The target was a bacterial YgiT-type zinc finger, with this sequence: MKCLICQQGETKQGKVTVPLEREGVILIFKNVPAEVCENCGEYYLSEQTTDLLLEQAENAIAHGTQLEVRQFAA

The starting binder was this nanobody: QVQLQESGGGLVQAGGSLRLSCTTSGFTEGLQSLSWFRQAPGEEREFVGRIAAVIGPTRYADSVKGRFTISRDNAKNTFYLQMNSLKTEDTAVYYCAAKYLAELRPYWGQGTQVTVSS

Predicted complex (target, then binder):
């Protein structure tokens, strides 16, 4: 798709590392499927991928995690 | 609910410097990146640079690399664009933008005018 941020690039399927900070907790998800802009490098997650990632983040926070690096599992 | 406000624009002579600020409010979880853009009259909006919200590299457009620097002050919910060695071609309205993981479209500020005179 045309990149919604830079408006000059096209996105391509790829894998990204998604760092997330929430409530003082740092979570790093590796190998997340995403559309990645070839020009500016901004990435876009599908609604399904985002929902899964945020659910996993909430679960980690609820269990007292302070820092975690994990592989994304769809 | 997310609100962005730019400040620091003005008139400056070529070769001069200017620092823009973008103050954010209502930040929620899942912030992905903060970016600067600019738009001159009759032109398309141009990417200037981006800083990752948590961890990641800062990126700059080739036209400003080496002259512009993005930085953050998390305690003030503010990020900055330091513009050095300004050229007349840098004249534009400068916008800040915030991208969230869960949203395809970014949030935009209102813009601040930068005018570089020869």
């Amino acid at each position: 798709m045309k990149c919604l941020i830079c408006q000059q690039g096209e996105t391509k399927q790829g894998k990204v590392t998604v760092p997330l900070e929430r409530e003082g907790v740092i979570l790093i998800f590796k190998n997340v499927p995403a559309e990645v802009c070839e020009n500016c490098g901004e990435y876009y997650l599908s609604e399904q991928t985002t929902d899964l990632l945020l659910e996993q983040a909430e679960n980690a926070i609820a269990h007292g995690t302070q820092l975690e690096v994990r592989q994304f599992a769809a | 609910q997310v609100q962005l406000q730019e400040s620091g624009g003005g008139l400056v002579q070529a070769g001069g410097s200017l620092r823009l600020s973008c103050t954010t409010s209502g930040f929620t979880e899942g912030l992905q990146s903060l970016s600067w853009f600019r738009q001159a009259p009759g032109e398309e909006r141009e990417f200037v640079g981006r800083i990752a919200a948590v961890i990641g590299p800062t990126r700059y457009a080739d036209s400003v690399k080496g002259r512009f620097t993005i930085s953050r002050d998390n305690a003030k919910n503010t990020f900055y664009l330091q513009m050095n060695s300004l050229k007349t071609e840098d004249t534009a309205v400068y916008y800040c933008a915030a991208k969230y993981l869960a949203e395809l479209r970014p949030y935009w500020g209102q813009g601040t005018q930068v005018t570089v005179s020869s």

All structures and outcomes here came from computed predictions, with no affinity ever measured.

We began with Ser33Lys + Arg50Pro in the nanobody, numbering each chain sequentially. Ser33 had hydrogen-bonded to the target's Glu42, while Arg50 had formed a salt bridge with that glutamate, rested against neighbouring Gly41 and bonded to the backbone of Cys40. The modelled interaction got much weaker, so the starting design remained our template, the best so far. Lys33 made its own salt bridge to target Glu42, but Pro50 held no lasting contact. A proline in a strand may also have strained the nanobody.

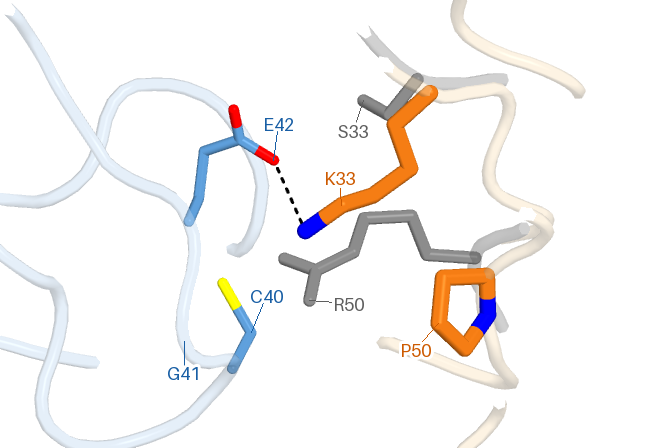
Arg50Pro and Ser33Lys beside target Cys40, Gly41 and Glu42, with old side chains in gray, new ones in orange and target residues in blue. The close-ups each come from a single predicted structure, whose polar contacts are dashed; the description keeps to bonds found in a majority of the models.

The next step was Gly30Lys + Leu101Ile + Pro106Arg. Gly30 had grazed the target's Leu20, Leu101 had leaned on its Val18 and Leu45, and Pro106 on its Ile5. These replacements were predicted to impair binding severely. No reliable bound arrangement emerged, leaving no contacts to tell us which was responsible.

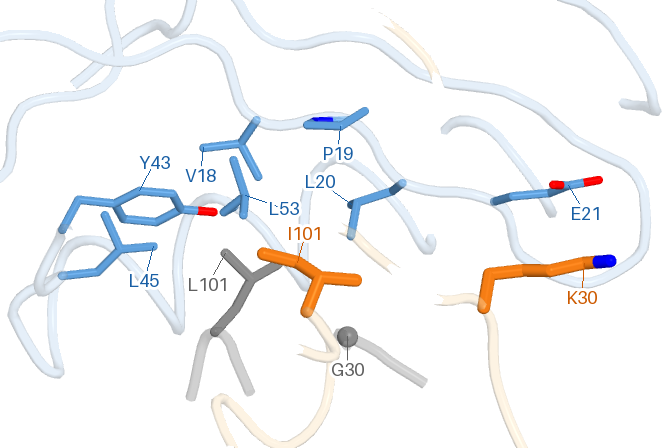
Leu101Ile and Gly30Lys, with target residues including Val18, Leu20 and Leu45.

Then came Gly30Phe + Arg50Thr + Val54Trp. Gly30 lay at the edge of target Leu20, Arg50 held target Cys40 through Glu42, and Val54 covered target Pro19 and Glu21. Predicted binding stayed about level, and we kept the template. Phe30 spread over the target's Leu20, Glu21, Arg22 and Leu54, and Trp54 reached its Ile26 and hydrogen-bonded to Glu21, but Thr50 only brushed its Cys40. The added packing may have offset the lost salt bridge.

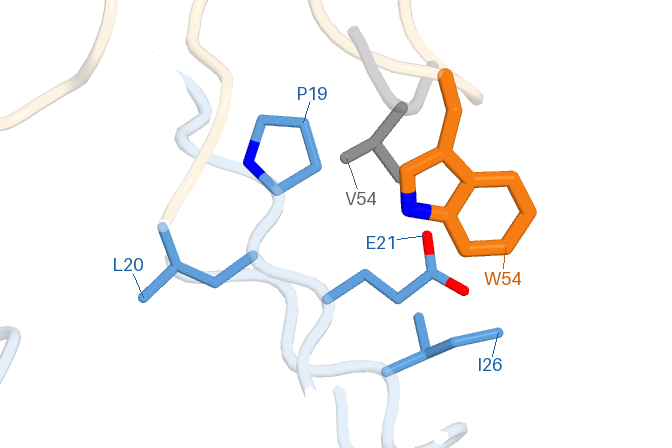
Val54Trp beside target Pro19, Leu20, Glu21 and Ile26.

Gln32Trp changed a single CDR1 residue, one that had hydrogen-bonded to the target's Glu42 and Tyr43 backbone while lying against Tyr43. The modelled interaction became far weaker, and the nanobody could no longer be placed with confidence. Tryptophan was probably too bulky for this spot and unable to reproduce the bonds of glutamine's amide.

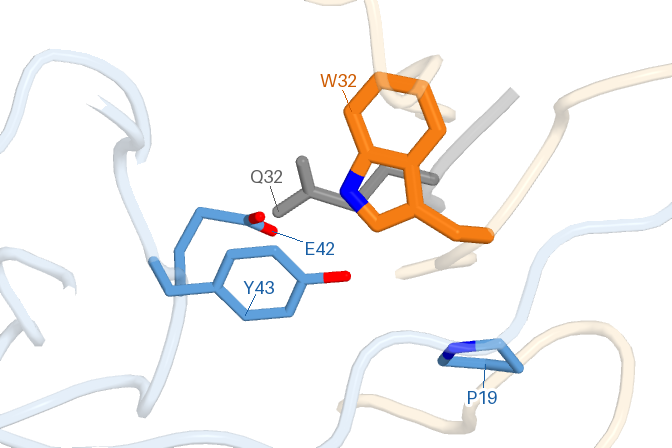
Gln32Trp with target Pro19, Glu42 and Tyr43.

With Gly30Leu + Val54Ile we returned to the glycine near target Leu20 and the valine on target Pro19 and Glu21. The modelled interaction got stronger, and this design became the template. Leu30 met the target's helical Leu54, and Ile54 added target Leu20 to the valine's contacts. Elsewhere, the nanobody's Arg59 gained a hydrogen bond to the backbone of target Glu38. The larger side chains plausibly buried more nonpolar surface, though we could not separate their contributions.

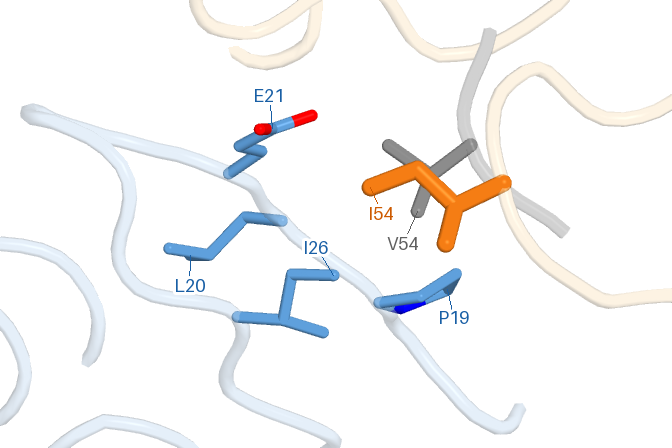
Val54Ile next to target Pro19, Leu20, Glu21 and Ile26.

Ala102Gly removed a CDR3 methyl group from a residue that only skimmed the target's Thr50. Predicted binding was essentially unchanged, as was the template. Glycine made the same marginal contact, suggesting that the methyl had contributed little.

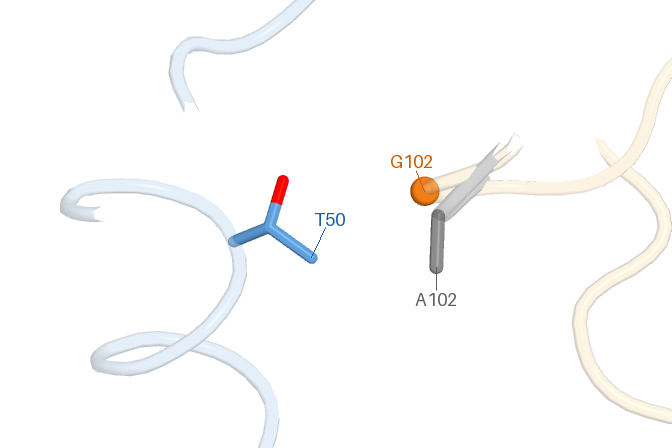
Ala102Gly near target Thr50.

Next door we tried Leu101Ile alone. In this template, the leucine rested on target Leu45. The replacement was predicted to improve binding and was carried forward. Ile101 settled instead against the target's Val18 and Leu20, and the nanobody's Leu30 now pressed on Leu20 too. Since leucine and isoleucine are the same size, shape was the likely reason: branching nearer the backbone seemed to suit this hydrophobic strand.

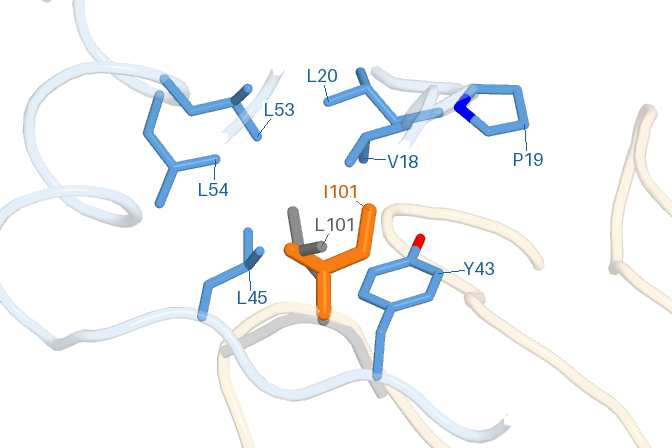
Leu101Ile among target residues including Val18, Leu20, Tyr43 and Leu45.

Ile54Thr put a hydroxyl where isoleucine had spanned the target's Pro19, Leu20 and Glu21. The modelled interaction weakened, so isoleucine stayed. Of those partners, threonine kept only Pro19. The nanobody's Leu30 also lost a backbone hydrogen bond with target Glu21, and Ile101 left target Val18. A smaller, more polar residue apparently held the strand less well, despite a salt bridge gained between nanobody Glu29 and target Arg22.

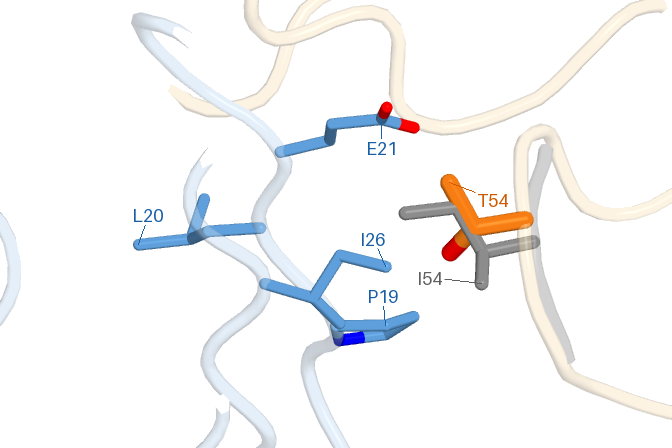
Ile54Thr facing target Pro19, Leu20, Glu21 and Ile26.

The following step combined Leu30Asn + Arg50Glu + Ile101Leu. Leu30 had contacted the target's Leu20, Leu54 and Glu21 backbone, Arg50 its Cys40 backbone and Glu42, and Ile101 its Val18 and Leu20. The combination was predicted to impair binding and was dropped. Asn30 scarcely reached the target, and Glu50 set a negative charge beside target Glu42. Leu101 actually widened its contacts to include target Tyr43 and Leu45. Lost packing and charge repulsion probably both mattered, as might the reversal at position 101.

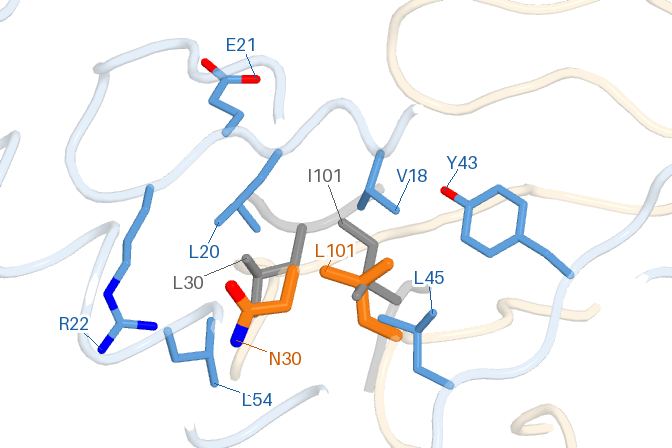
Ile101Leu and Leu30Asn, with target residues including Val18, Leu20, Glu21 and Leu54.

Ile55Thr + Ala102Gly + Arg105Glu worked along the rim. Ile55 had only glancing contact with target Pro19 and Ile28, as did Ala102 with target Thr50 and Arg105 with target Leu4. Here the modelled interaction grew stronger, and all three replacements entered the template. Thr55 sat against target Pro19, Gly102 remained marginal, and Glu105 had no stable partner, while Arg50 lost its bond to the target's Cys40 backbone. These contacts did not clearly explain the gain. Ala102Gly had been neutral alone, which pointed tentatively to the other two.

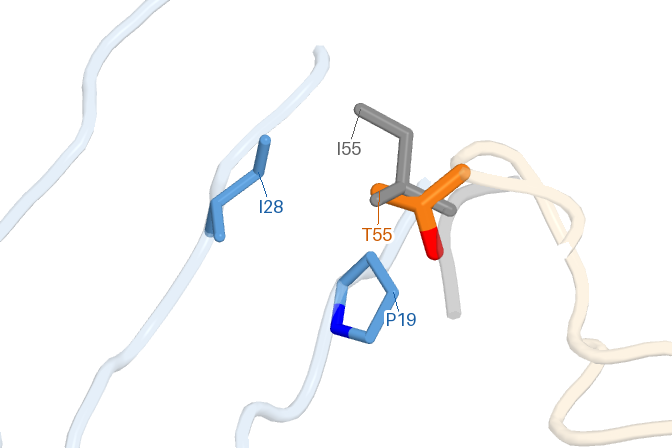
Ile55Thr beside target Pro19 and Ile28.

Ile101Tyr then placed an aromatic ring where isoleucine had met the target's Val18 and Leu20. Predicted binding fell sharply, and the template stood. Yet tyrosine kept both partners, added target Tyr43 and Leu45, and hydrogen-bonded to Tyr43 and the backbone of Pro19. The visible cost was that the nanobody's Leu30 came off target Leu20. Perhaps the ring crowded the patch or its hydroxyl was costly to bury, but the contacts alone would not have foretold this result.

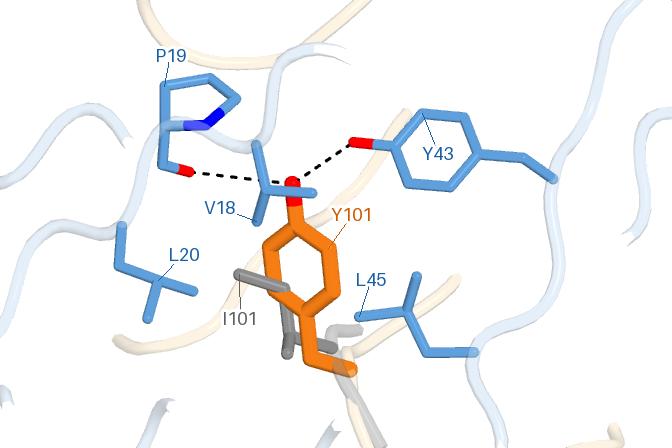
Ile101Tyr among target Val18, Pro19, Leu20, Tyr43 and Leu45.

Ile101Thr + Leu104Phe altered that same isoleucine on target Val18 and Leu20, along with a leucine lying against target Leu4. The modelled interaction got weaker, and neither was kept. Phe104 extended to the target's Met1 and Tyr44 as well as Leu4, but Thr101 held only its Leu20. Threonine branches as isoleucine does, so branching may have been insufficient without the hydrophobic bulk, although the phenylalanine could have shared the blame.

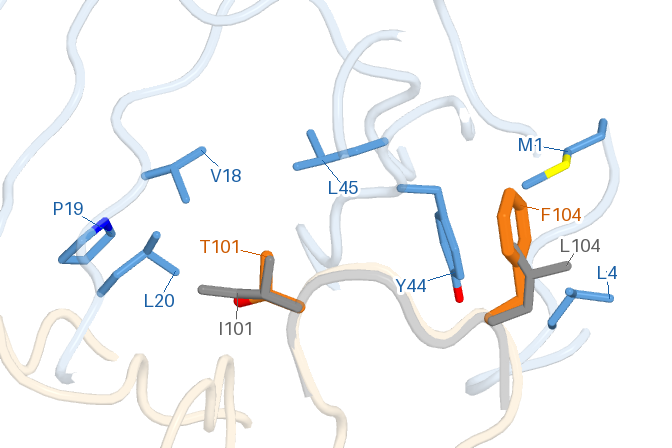
Ile101Thr and Leu104Phe, with target residues including Met1, Leu4, Val18, Leu20 and Tyr44.

We moved on to Leu31Tyr + Ile54Asn + Leu104Met. Leu31 had just reached target Pro19, Ile54 covered target Pro19 through Glu21 and Ile26, and Leu104 touched target Leu4. A large loss of binding was predicted. Tyr31 stayed peripheral and Met104 added the target's Met1 and Tyr44, whereas Asn54 retained only its Pro19. That echoed threonine at position 54, making the lost hydrophobic cover a likely contributor.

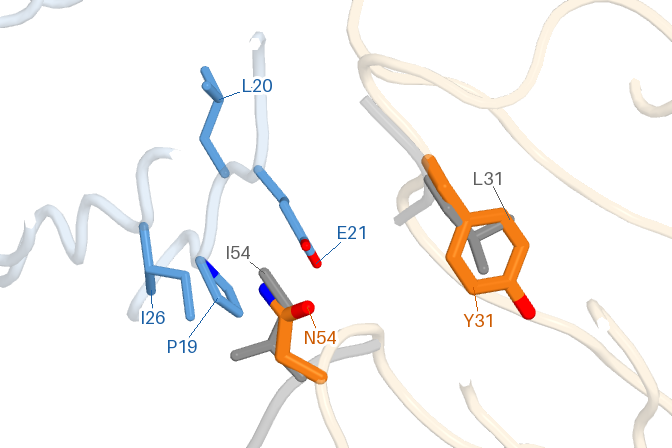
Ile54Asn and Leu31Tyr near target Pro19, Leu20, Glu21 and Ile26.

In Glu29Arg + Ala53Met, the glutamate had lain along the target's Arg22 and hydrogen-bonded to its Glu23 backbone, and the alanine had grazed its Pro19. The modelled interaction came out much weaker. Arg29 found no steady partner and Met53 gained nothing. Nearby, Leu30 lost the target's Leu54 and Glu21 backbone, and Ile54 lost its Leu20. A positive charge facing target Arg22 may have pushed CDR1 away, though the reversal was not tested alone.

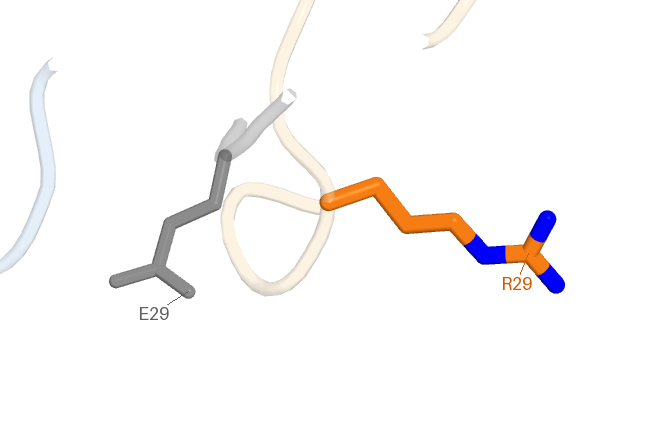
Glu29Arg, with the old binder laid onto the new pose and no target residue near enough to draw.

Ile54Asp + Thr55Ile + Arg59Gln lay entirely in CDR2. Ile54 had covered the target strand around Leu20 and Thr55 its Pro19, while Arg59 had bonded to the backbone of target Glu38 and Asn39 and lain across Cys40 and Gly41. This set was predicted to impair binding. Ile55 contacted target Pro19 and Ile28, but Asp54 faced the like charge of target Glu21, and Gln59 hardly reached the target's loop. Repulsion and missing backbone bonds were both plausible causes.

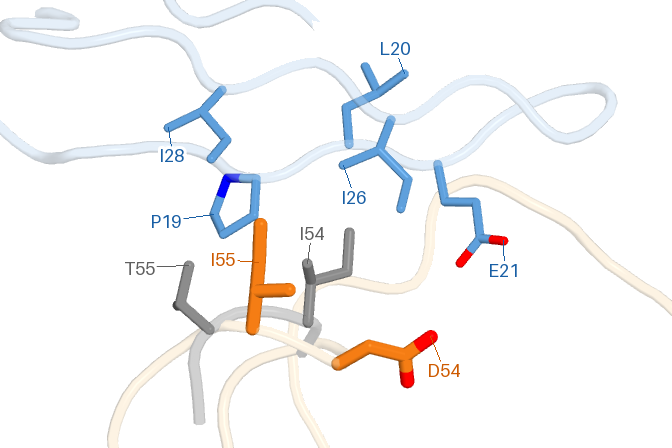
Ile54Asp and Thr55Ile, with target residues including Pro19, Glu21 and Ile28.

Another step brought Pro57Thr + Ile101Leu + Glu105Pro. Of the old residues, only Ile101 had steady partners, the target's Val18 and Leu20. The modelled interaction weakened greatly. Leu101 traded target Leu20 for Leu45, and Thr57 and Pro105 made no lasting contact. In CDR2, Ile54 lost target Ile26 and Thr55 lost target Pro19. Leucine had already looked less suitable at position 101, and a new proline may also have reshaped CDR3.

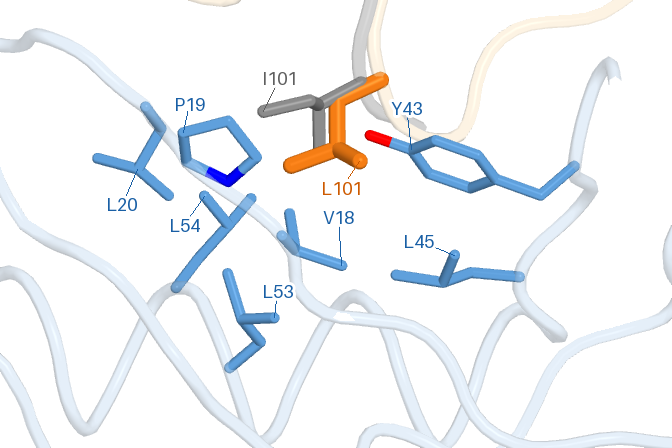
Ile101Leu among target residues including Val18, Leu20 and Leu45.

Arg59Gly + Ile101Pro replaced the arginine stretched along target Glu38 through Gly41 and the isoleucine on target Val18 and Leu20. Binding was predicted to suffer badly. Pro101 preserved both contacts, but Gly59 merely brushed target Cys40. In CDR1, Glu29 let go of the target's Arg22 and Glu23, and Leu30 of its Leu20. Removing the arginine's bonds while constraining CDR3 may have shifted how the nanobody sat.

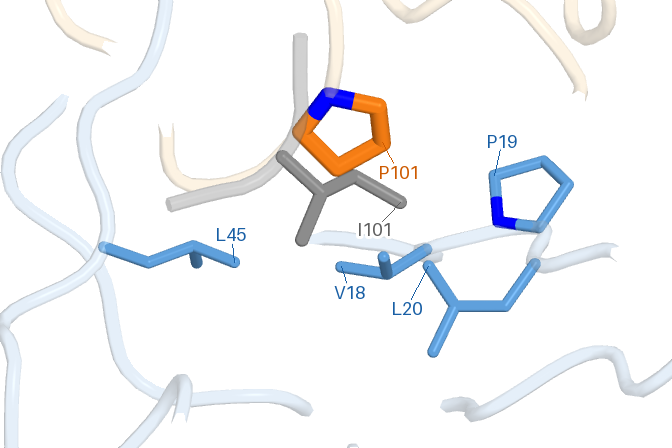
Ile101Pro beside target Val18, Pro19, Leu20 and Leu45.

Arg50Tyr + Arg59Glu exchanged both CDR2 arginines, the first salt-bridged to target Glu42 and the second bonded to the backbone of target Glu38 and Asn39. The modelled interaction was weaker, and the template stayed. Tyr50 touched target Cys40 and hydrogen-bonded to its backbone, and Glu59 also rested on that cysteine, but the salt bridge and the earlier backbone bonds were gone. This acidic stretch probably suited positive partners better.

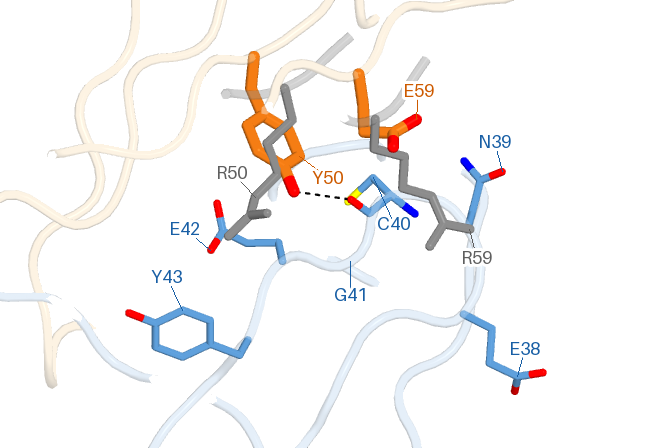
Arg50Tyr and Arg59Glu along target Glu38 through Tyr43.

The best design therefore carried Gly30Leu + Val54Ile + Ile55Thr + Leu101Ile + Ala102Gly + Arg105Glu. Its modelled interaction was far stronger than the starting nanobody's, and its interface was predicted with confidence.

Its sequence was: QVQLQESGGGLVQAGGSLRLSCTTSGFTELLQSLSWFRQAPGEEREFVGRIAAITGPTRYADSVKGRFTISRDNAKNTFYLQMNSLKTEDTAVYYCAAKYIGELEPYWGQGTQVTVSS

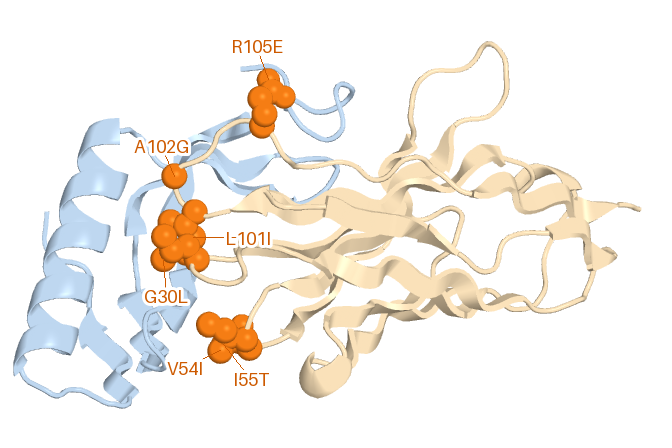
The whole final complex, with the target in pale blue, the nanobody in pale orange and the side chains that differ from the start as orange spheres.

So what did this target want? The predictions favored medium-sized aliphatic side chains around its Val18 to Glu21 strand, with the nanobody's Leu30, Ile54 and Ile101 converging on target Leu20. Single replacements supported isoleucine over threonine at 54, and over leucine or tyrosine at 101. The evidence for Leu30 came only from combinations, as did that for Thr55 and Glu105 on the rim.

Along the target's Glu38 to Tyr43, the predictions favored hydrogen bonds and positive charge, supplied by the nanobody's Gln32, Ser33, Arg50 and Arg59, although losing Arg50 was tolerated once alongside added aromatic packing. They also favored keeping the acidic Glu29 opposite target Arg22. The nanobody's Phe37, Leu104, Pro106 and Trp108 gave nonpolar cover to target Leu4 through Cys6, but none was probed alone.

The things to avoid, by these predictions, were tryptophan at binder position 32, tyrosine at 101 and small polar residues at 54. With less certainty, so were polar residues at 30 and 101, charge reversals at 29, 50 and 59, and new prolines in the CDRs. A side chain that touched more of the target did not reliably improve predicted binding, and matching the local shape and charge appeared to matter more.